The target is a response regulator receiver protein from Caballeronia.

Target sequence: MGNEHRNARAAVWTSRRVTRGTSKIRVLVVDDNVSAAQALATYLSLEGMECEAAFGGHAAVSVATEFRPHVILMDISMPDCDGYQAALALRGDARTKEVAIVAFTAFDEAELRQHVVDHEFDAYCQKGQAPSRLATLVTLFAH

Starting nanobody, numbered sequentially along the chain: EVQLVESGGGLVQAGGSLRLSCVASGITIEDDVMAWYRQPPGNERDWVATISGGNLNYADSVKGRFTVSRDNAKNTLYLQMNSLEPEDTATYYCWDLFEDIWGQGTLVTVSS

Backbone model:
Amino acid sequence: MGNEHRNARAAVWTSRRVTRGTSKIRVLVVDDNVSAAQALATYLSLEGMECEAAFGGHAAVSVATEFRPHVILMDISMPDCDGYQAALALRGDARTKEVAIVAFTAFDEAELRQHVVDHEFDAYCQKGQAPSRLATLVTLFAH
Amino acid sequence: EVQLVESGGGLVQAGGSLRLSCVASGITIEDDVMAWYRQPPGNERDWVATISGGNLNYADSVKGRFTVSRDNAKNTLYLQMNSLEPEDTATYYCWDLFEDIWGQGTLVTVSS
């Protein structure tokens, strides 16, 4: 199990790889906090990714079918449609079921794992870390 | 100072085996997300394997031939490479996610 002081901040749960060919990595940032989602999307764009932001779980599902992200950075605690519900919806749709989904949340890993049963998420990254770690984690999933 | 130092590379014939080591200092690697990458001559650095807690993940090209492991007491990450092929020729790097730091690499040459 993880070193709580080091690994509780990020973990990789699956071997999923999403093929992007020669295109930029497309990342969808999902957070009901508009300013936070936009700031992270801007940062990742400056790192060479193609980014969109969605401001809730329902929006995440809608935007994902059009934008066709390689990786979704999904906040968990959102009103109306939380990250668990959004991830389940994405996995149930043939257009989005193979997208890499990273839980990006203030929750610690142990709390998150209690609610995950079916590989809804491929990885976990706790909020509050240097954004470069999240960018590097994204590149693990999008080849 | 945080450092990762790879070793164990060398020249080996196709079908052979090598074990690479990555010794970490300045951090404790227990349960960190760590990975091996490789850079074939004249090519970009490619992902090989990741270890995250008890989860081990491999690129399709190395599945069944390579095994990643970690010895927490020695603060060392390993890559056991079996059934080596000439296409495995590359400089191999270990990487730590939390510190975003790379080793200097160790060269593996597989001759046919």

Every structure and outcome here reflects a computer model's reading of the interface, and none was measured in a laboratory.

## Mutant 1

Q: What do I27L and T28D do in the binder's CDR1?

A: The ranking hardly moves, and the parent sequence stays. I27 and T28 only graze the target's R6, and neither successor holds a steady contact, so there seems little to lose.

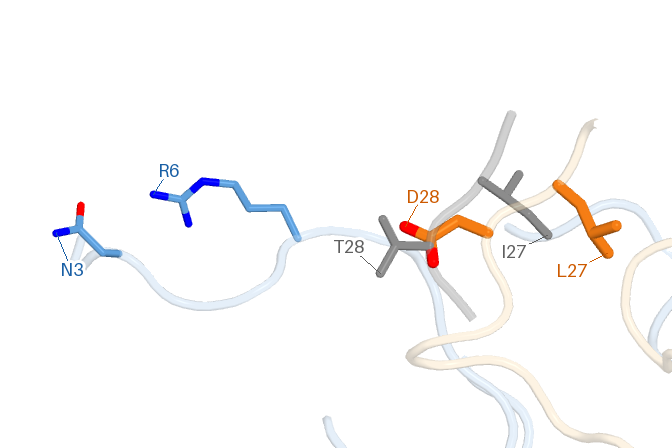
I27L and T28D near N3 and R6, with old side chains gray, new ones orange and target residues blue. Here and below, any dashes link polar atoms that lie close in one sampled model; the discussion ignores those that don't recur across predictions.

## Mutant 2

Q: How does D32E in CDR1 fare alongside N55S in CDR2?

A: The pair ranks worse and is dropped. In the parent sequence, D32 brushes the target's R6, and N55 hydrogen-bonds to the backbone of its V12. The mutant cannot be placed with confidence. Serine may be too short for that bond, but D32E could also be responsible.

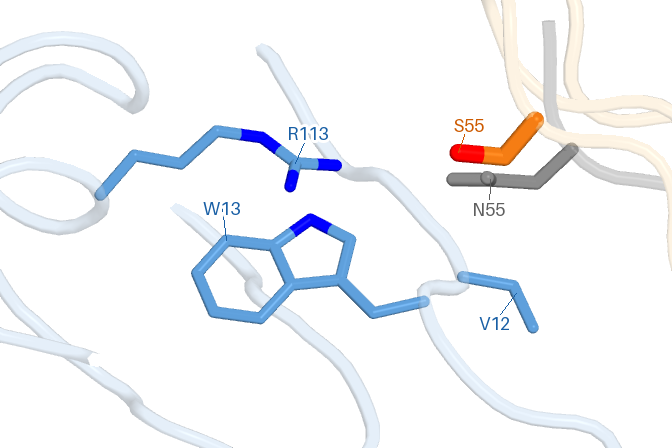
N55S with the target's V12, W13 and R113.

## Mutant 3

Q: What follows from L97F in CDR3?

A: This mutant ranks worse and is set aside. L97 rests against T136 on a target helix, while phenylalanine leaves the pose uncertain. A rigid ring may fit this surface less well than leucine's branched chain.

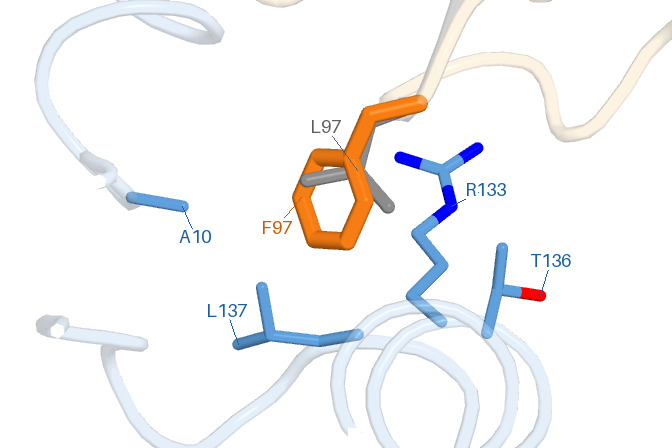
L97F with the target's A10, R133, T136 and L137.

## Mutant 4

Q: Where do F98W and E99Y, both in CDR3, leave the design?

A: It ranks worse, so the parent sequence stands. F98 lies against the target's R6, A10 and R133, and E99 forms a salt bridge with R6. No reliable pose emerges for the mutant. Added bulk and lost charge are both plausible causes.

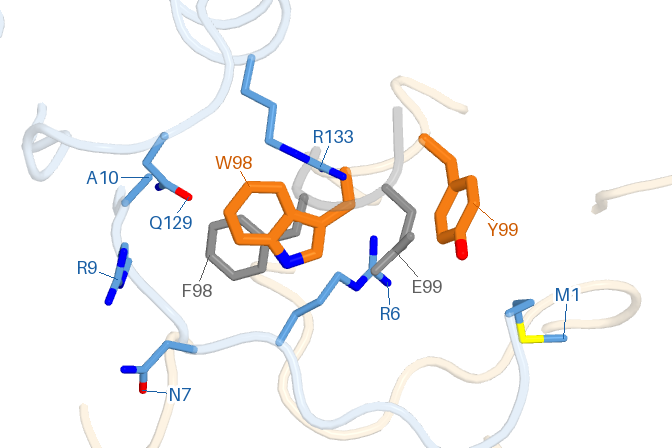
F98W and E99Y with target residues including R6, A10 and R133.

## Mutant 5

Q: What comes of T28S in CDR1 with F98D in CDR3?

A: The mutant ranks far better and becomes the parent sequence. Where T28 only skimmed the target's R6, S28 makes a backbone hydrogen bond to it. D98 gives up phenylalanine's contacts with R6 and A10, but stays against R133 and forms a salt bridge with it. An acid suits that positive side chain, though the two replacements' contributions cannot be separated.

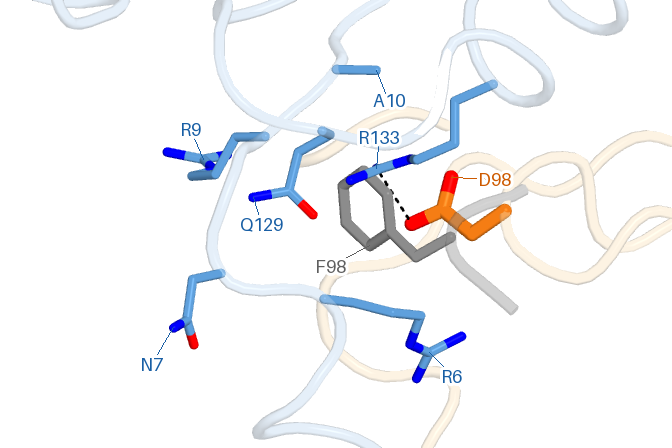
F98D with target residues including R6, A10 and R133.

## Mutant 6

Q: How do I27Y in CDR1 and L97Y in CDR3 compare with the parent sequence?

A: They rank worse and are not kept. Y27 loses a faint contact with the target's R6. L97 now nestles against the target's T136, L137 and L140, whereas Y97 leaves L140, reaches A10 and hydrogen-bonds with R133.

The binder's D100 gains a salt bridge to R133, but the D98–R133 and D32–R6 bridges vanish, as does E99's packing against R6. The ring's new contacts may come at the expense of its neighbors'.

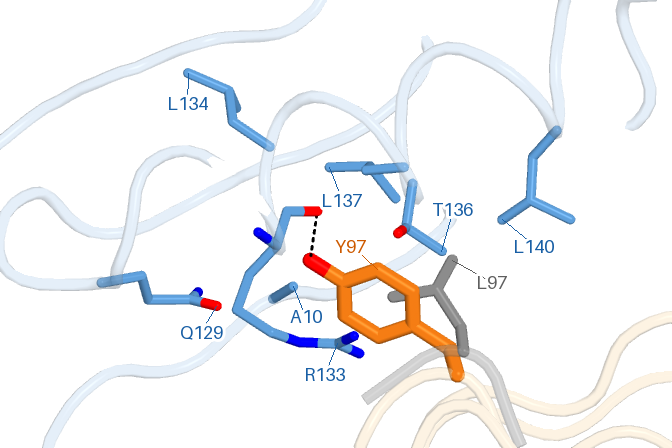
L97Y with target residues including A10, R133, T136, L137 and L140.

## Mutant 7

Q: What happens with S52D in CDR2 and L97E in CDR3?

A: The design ranks far worse, and both are discarded. S52 sits against A11 and V12 on a target strand and hydrogen-bonds to the V12 backbone, while L97 covers a largely nonpolar patch. The mutant has no dependable pose, perhaps because burying charge at either site is costly.

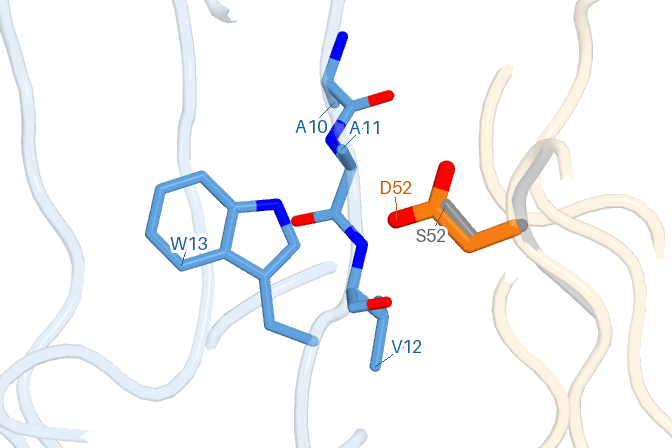
S52D laid onto the parent's pose, with the target's A10 through W13.

## Mutant 8

Q: What is the result of S52Y in CDR2 plus D100Y in CDR3?

A: It ranks far worse, leaving the parent sequence unchanged. Tyrosines displace the small S52, beside the target's strand, and D100, which leans on the target's T136. The model cannot settle on a pose. Crowding at the strand is one possible reason.

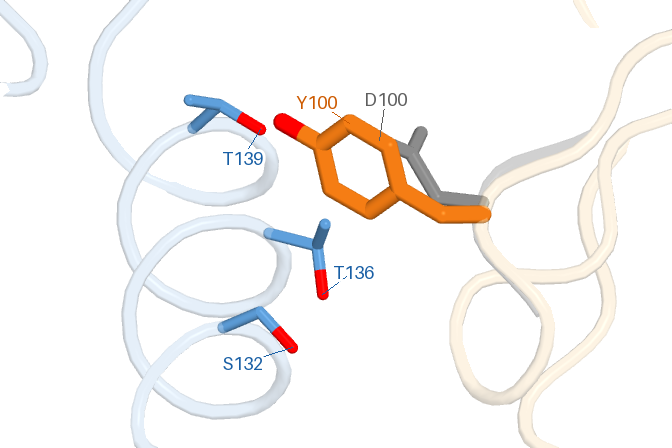
D100Y laid onto the parent's pose, with the target's S132, T136 and T139.

## Mutant 9

Q: How does the design respond to D31L and D32L in CDR1, with D100H in CDR3?

A: It ranks far worse, and the set is rejected. D31 has no lasting contact, but D32 forms a salt bridge with the target's R6 and D100 touches T136. With these acids gone, the placement is unreliable. The contacts do not reveal which replacement matters.

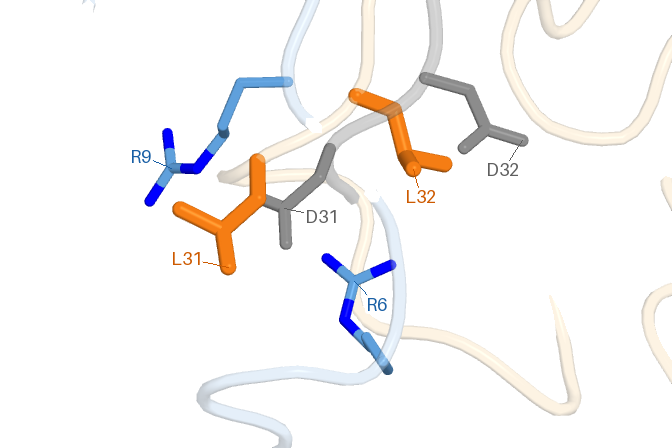
D31L and D32L with the target's R6 and R9.

## Mutant 10

Q: What about D32Y in CDR1, with S52T and N55D in CDR2?

A: This combination ranks far worse and goes no further. It removes D32's salt bridge partner for the target's R6, adds a methyl group beside V12, and puts an acid where N55 lightly touches V12, W13, E109 and R113. Any of these might explain why no trustworthy pose appears.

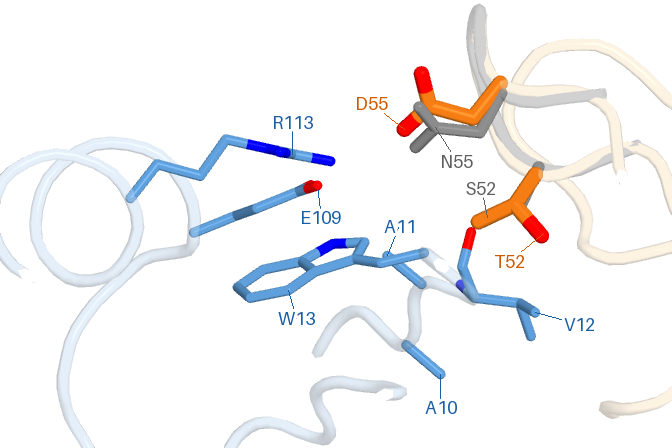
S52T and N55D laid onto the parent's pose, with target residues including V12, W13, E109 and R113.

## Mutant 11

Q: How do D32M in CDR1 and D96L in CDR3 perform?

A: Together they rank far worse, so neither is retained. D32 pairs with the target's R6, and D96 grazes it. The mutant's position is uncertain, possibly because nonpolar side chains replace both acids near that arginine.

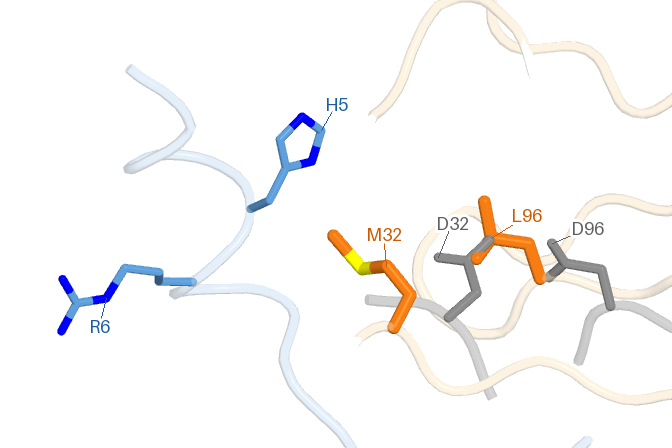
D32M and D96L with the target's H5 and R6.

## Mutant 12

Q: Where does S52V in CDR2 with L97M in CDR3 rank?

A: It ranks far worse, with no convincing pose, and the parent sequence remains. Valine lacks the hydroxyl that serine can offer the target's V12 backbone. Methionine is nonpolar but may fit T136, L137 and L140 differently from leucine. Either could contribute.

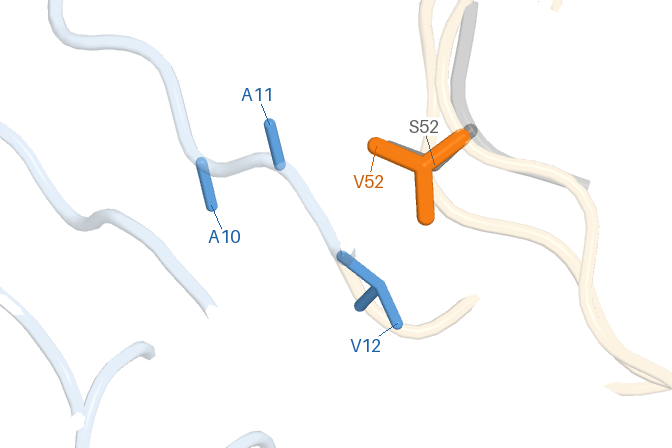
S52V laid onto the parent's pose, with the target's A10, A11 and V12.

## Mutant 13

Q: What do D32L in CDR1, N57T in CDR2 and D100H in CDR3 do together?

A: They rank better, and all are carried forward. L32 trades the salt bridge with the target's R6 for packing against N7. T57 keeps asparagine's contacts with the target's T14 and S15 but loses the hydrogen bond to the S15 backbone. H100 only skims T136, where D100 packed.

The pose shifts. The binder's S28 and E30 gain backbone hydrogen bonds to N7, D31 also meets N7, and E99 lets go of R6. D32L and D100H were both in mutant 9, so their effect apparently depends on the accompanying replacement.

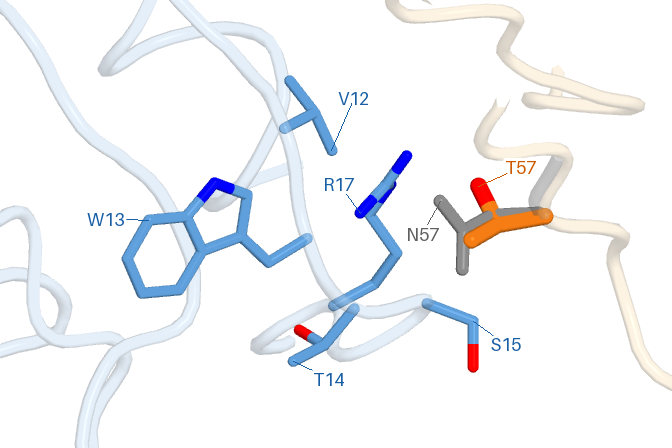
N57T with target residues including T14, S15 and R17.

## Mutant 14

Q: How do N55Y and T57Q in CDR2 turn out?

A: The mutant ranks far worse and is abandoned. N55 hydrogen-bonds to the backbone of the target's V12 and W13, and T57 lies against T14 and S15. No credible pose is found with the larger side chains, which may disturb this close fit.

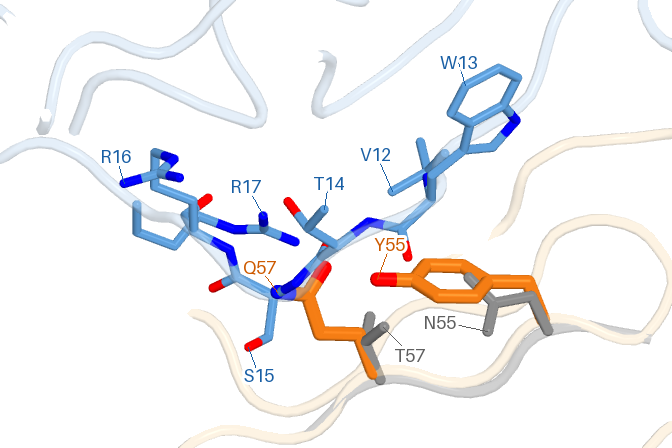
N55Y and T57Q laid onto the parent's pose, with the target's V12 through R17.

## Mutant 15

Q: What does E30K do in CDR1?

A: It ranks better and joins the parent sequence. The backbone hydrogen bond to the target's N7 survives, and K30 adds packing against E4. Swapping a negative charge for a positive one probably suits that acidic neighbor, although no salt bridge appears in this structure.

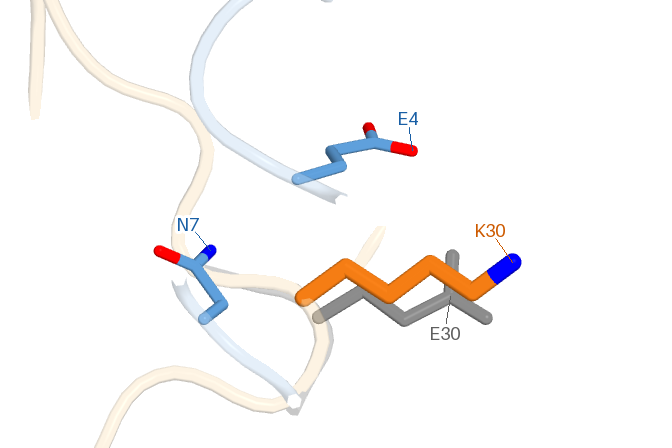
E30K with the target's E4 and N7.

## Mutant 16

Q: What changes with D31L in CDR1 and E99D in CDR3?

A: The ranking is about level, and the parent sequence is retained. D31 brushes the target's N7 and A8, while L31 rests against N7. Neither acid at binder position 99 makes a steady contact. K30 gains a salt bridge to the target's E4, but S28 loses its hydrogen bond and packing there, so the changes may cancel.

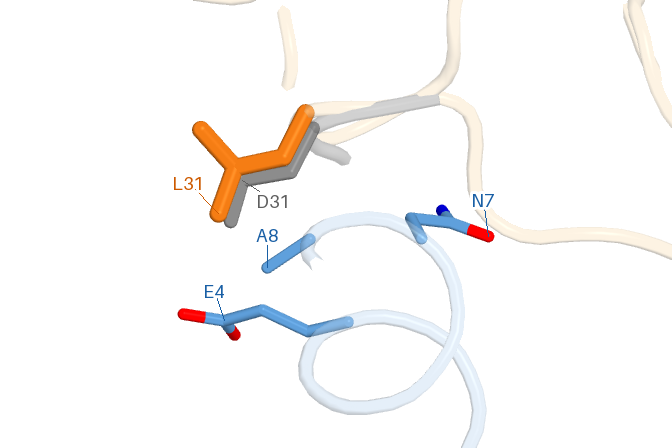
D31L with the target's E4, N7 and A8.

## What the predictions favor

The best design is mutant 15, which carries T28S, E30K, D32L, N57T, F98D and D100H. It ranks far better than the start, and its interface is predicted with confidence.

Final sequence: EVQLVESGGGLVQAGGSLRLSCVASGISIKDLVMAWYRQPPGNERDWVATISGGNLTYADSVKGRFTVSRDNAKNTLYLQMNSLEPEDTATYYCWDLDEHIWGQGTLVTVSS

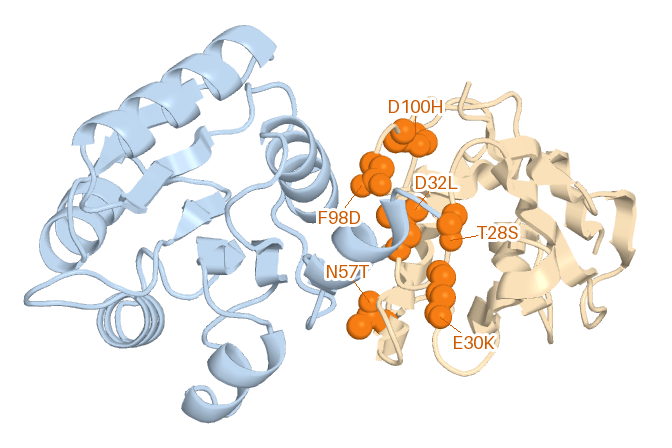
The final complex, with the target pale blue, the binder pale orange and side chains that differ from the start as orange spheres.

Along the target's N-terminal helix, the predictions favor a small polar S28 bonding with N3, E4 and N7, and a positive K30 beside E4. I27 and L32 add packing against N3 and N7. Only K30's benefit is shown in isolation.

At the target's strand and following loop, they favor compact polar side chains: S52 and N55 for backbone hydrogen bonds around V12, and T57 against T14 and S15. The binder's V33, T50 and W47 pack along the same stretch.

On the target's C-terminal helix, they favor an acid at binder position 98 to pair with R133. L97, W95 and Y37 together provide nonpolar cover for T136, L137 and L140.

The predictions argue against aromatic rings at binder position 97 and against disturbing S52 or N55. Every mutant that alters one of these three positions ranks worse, though only L97F is tested alone.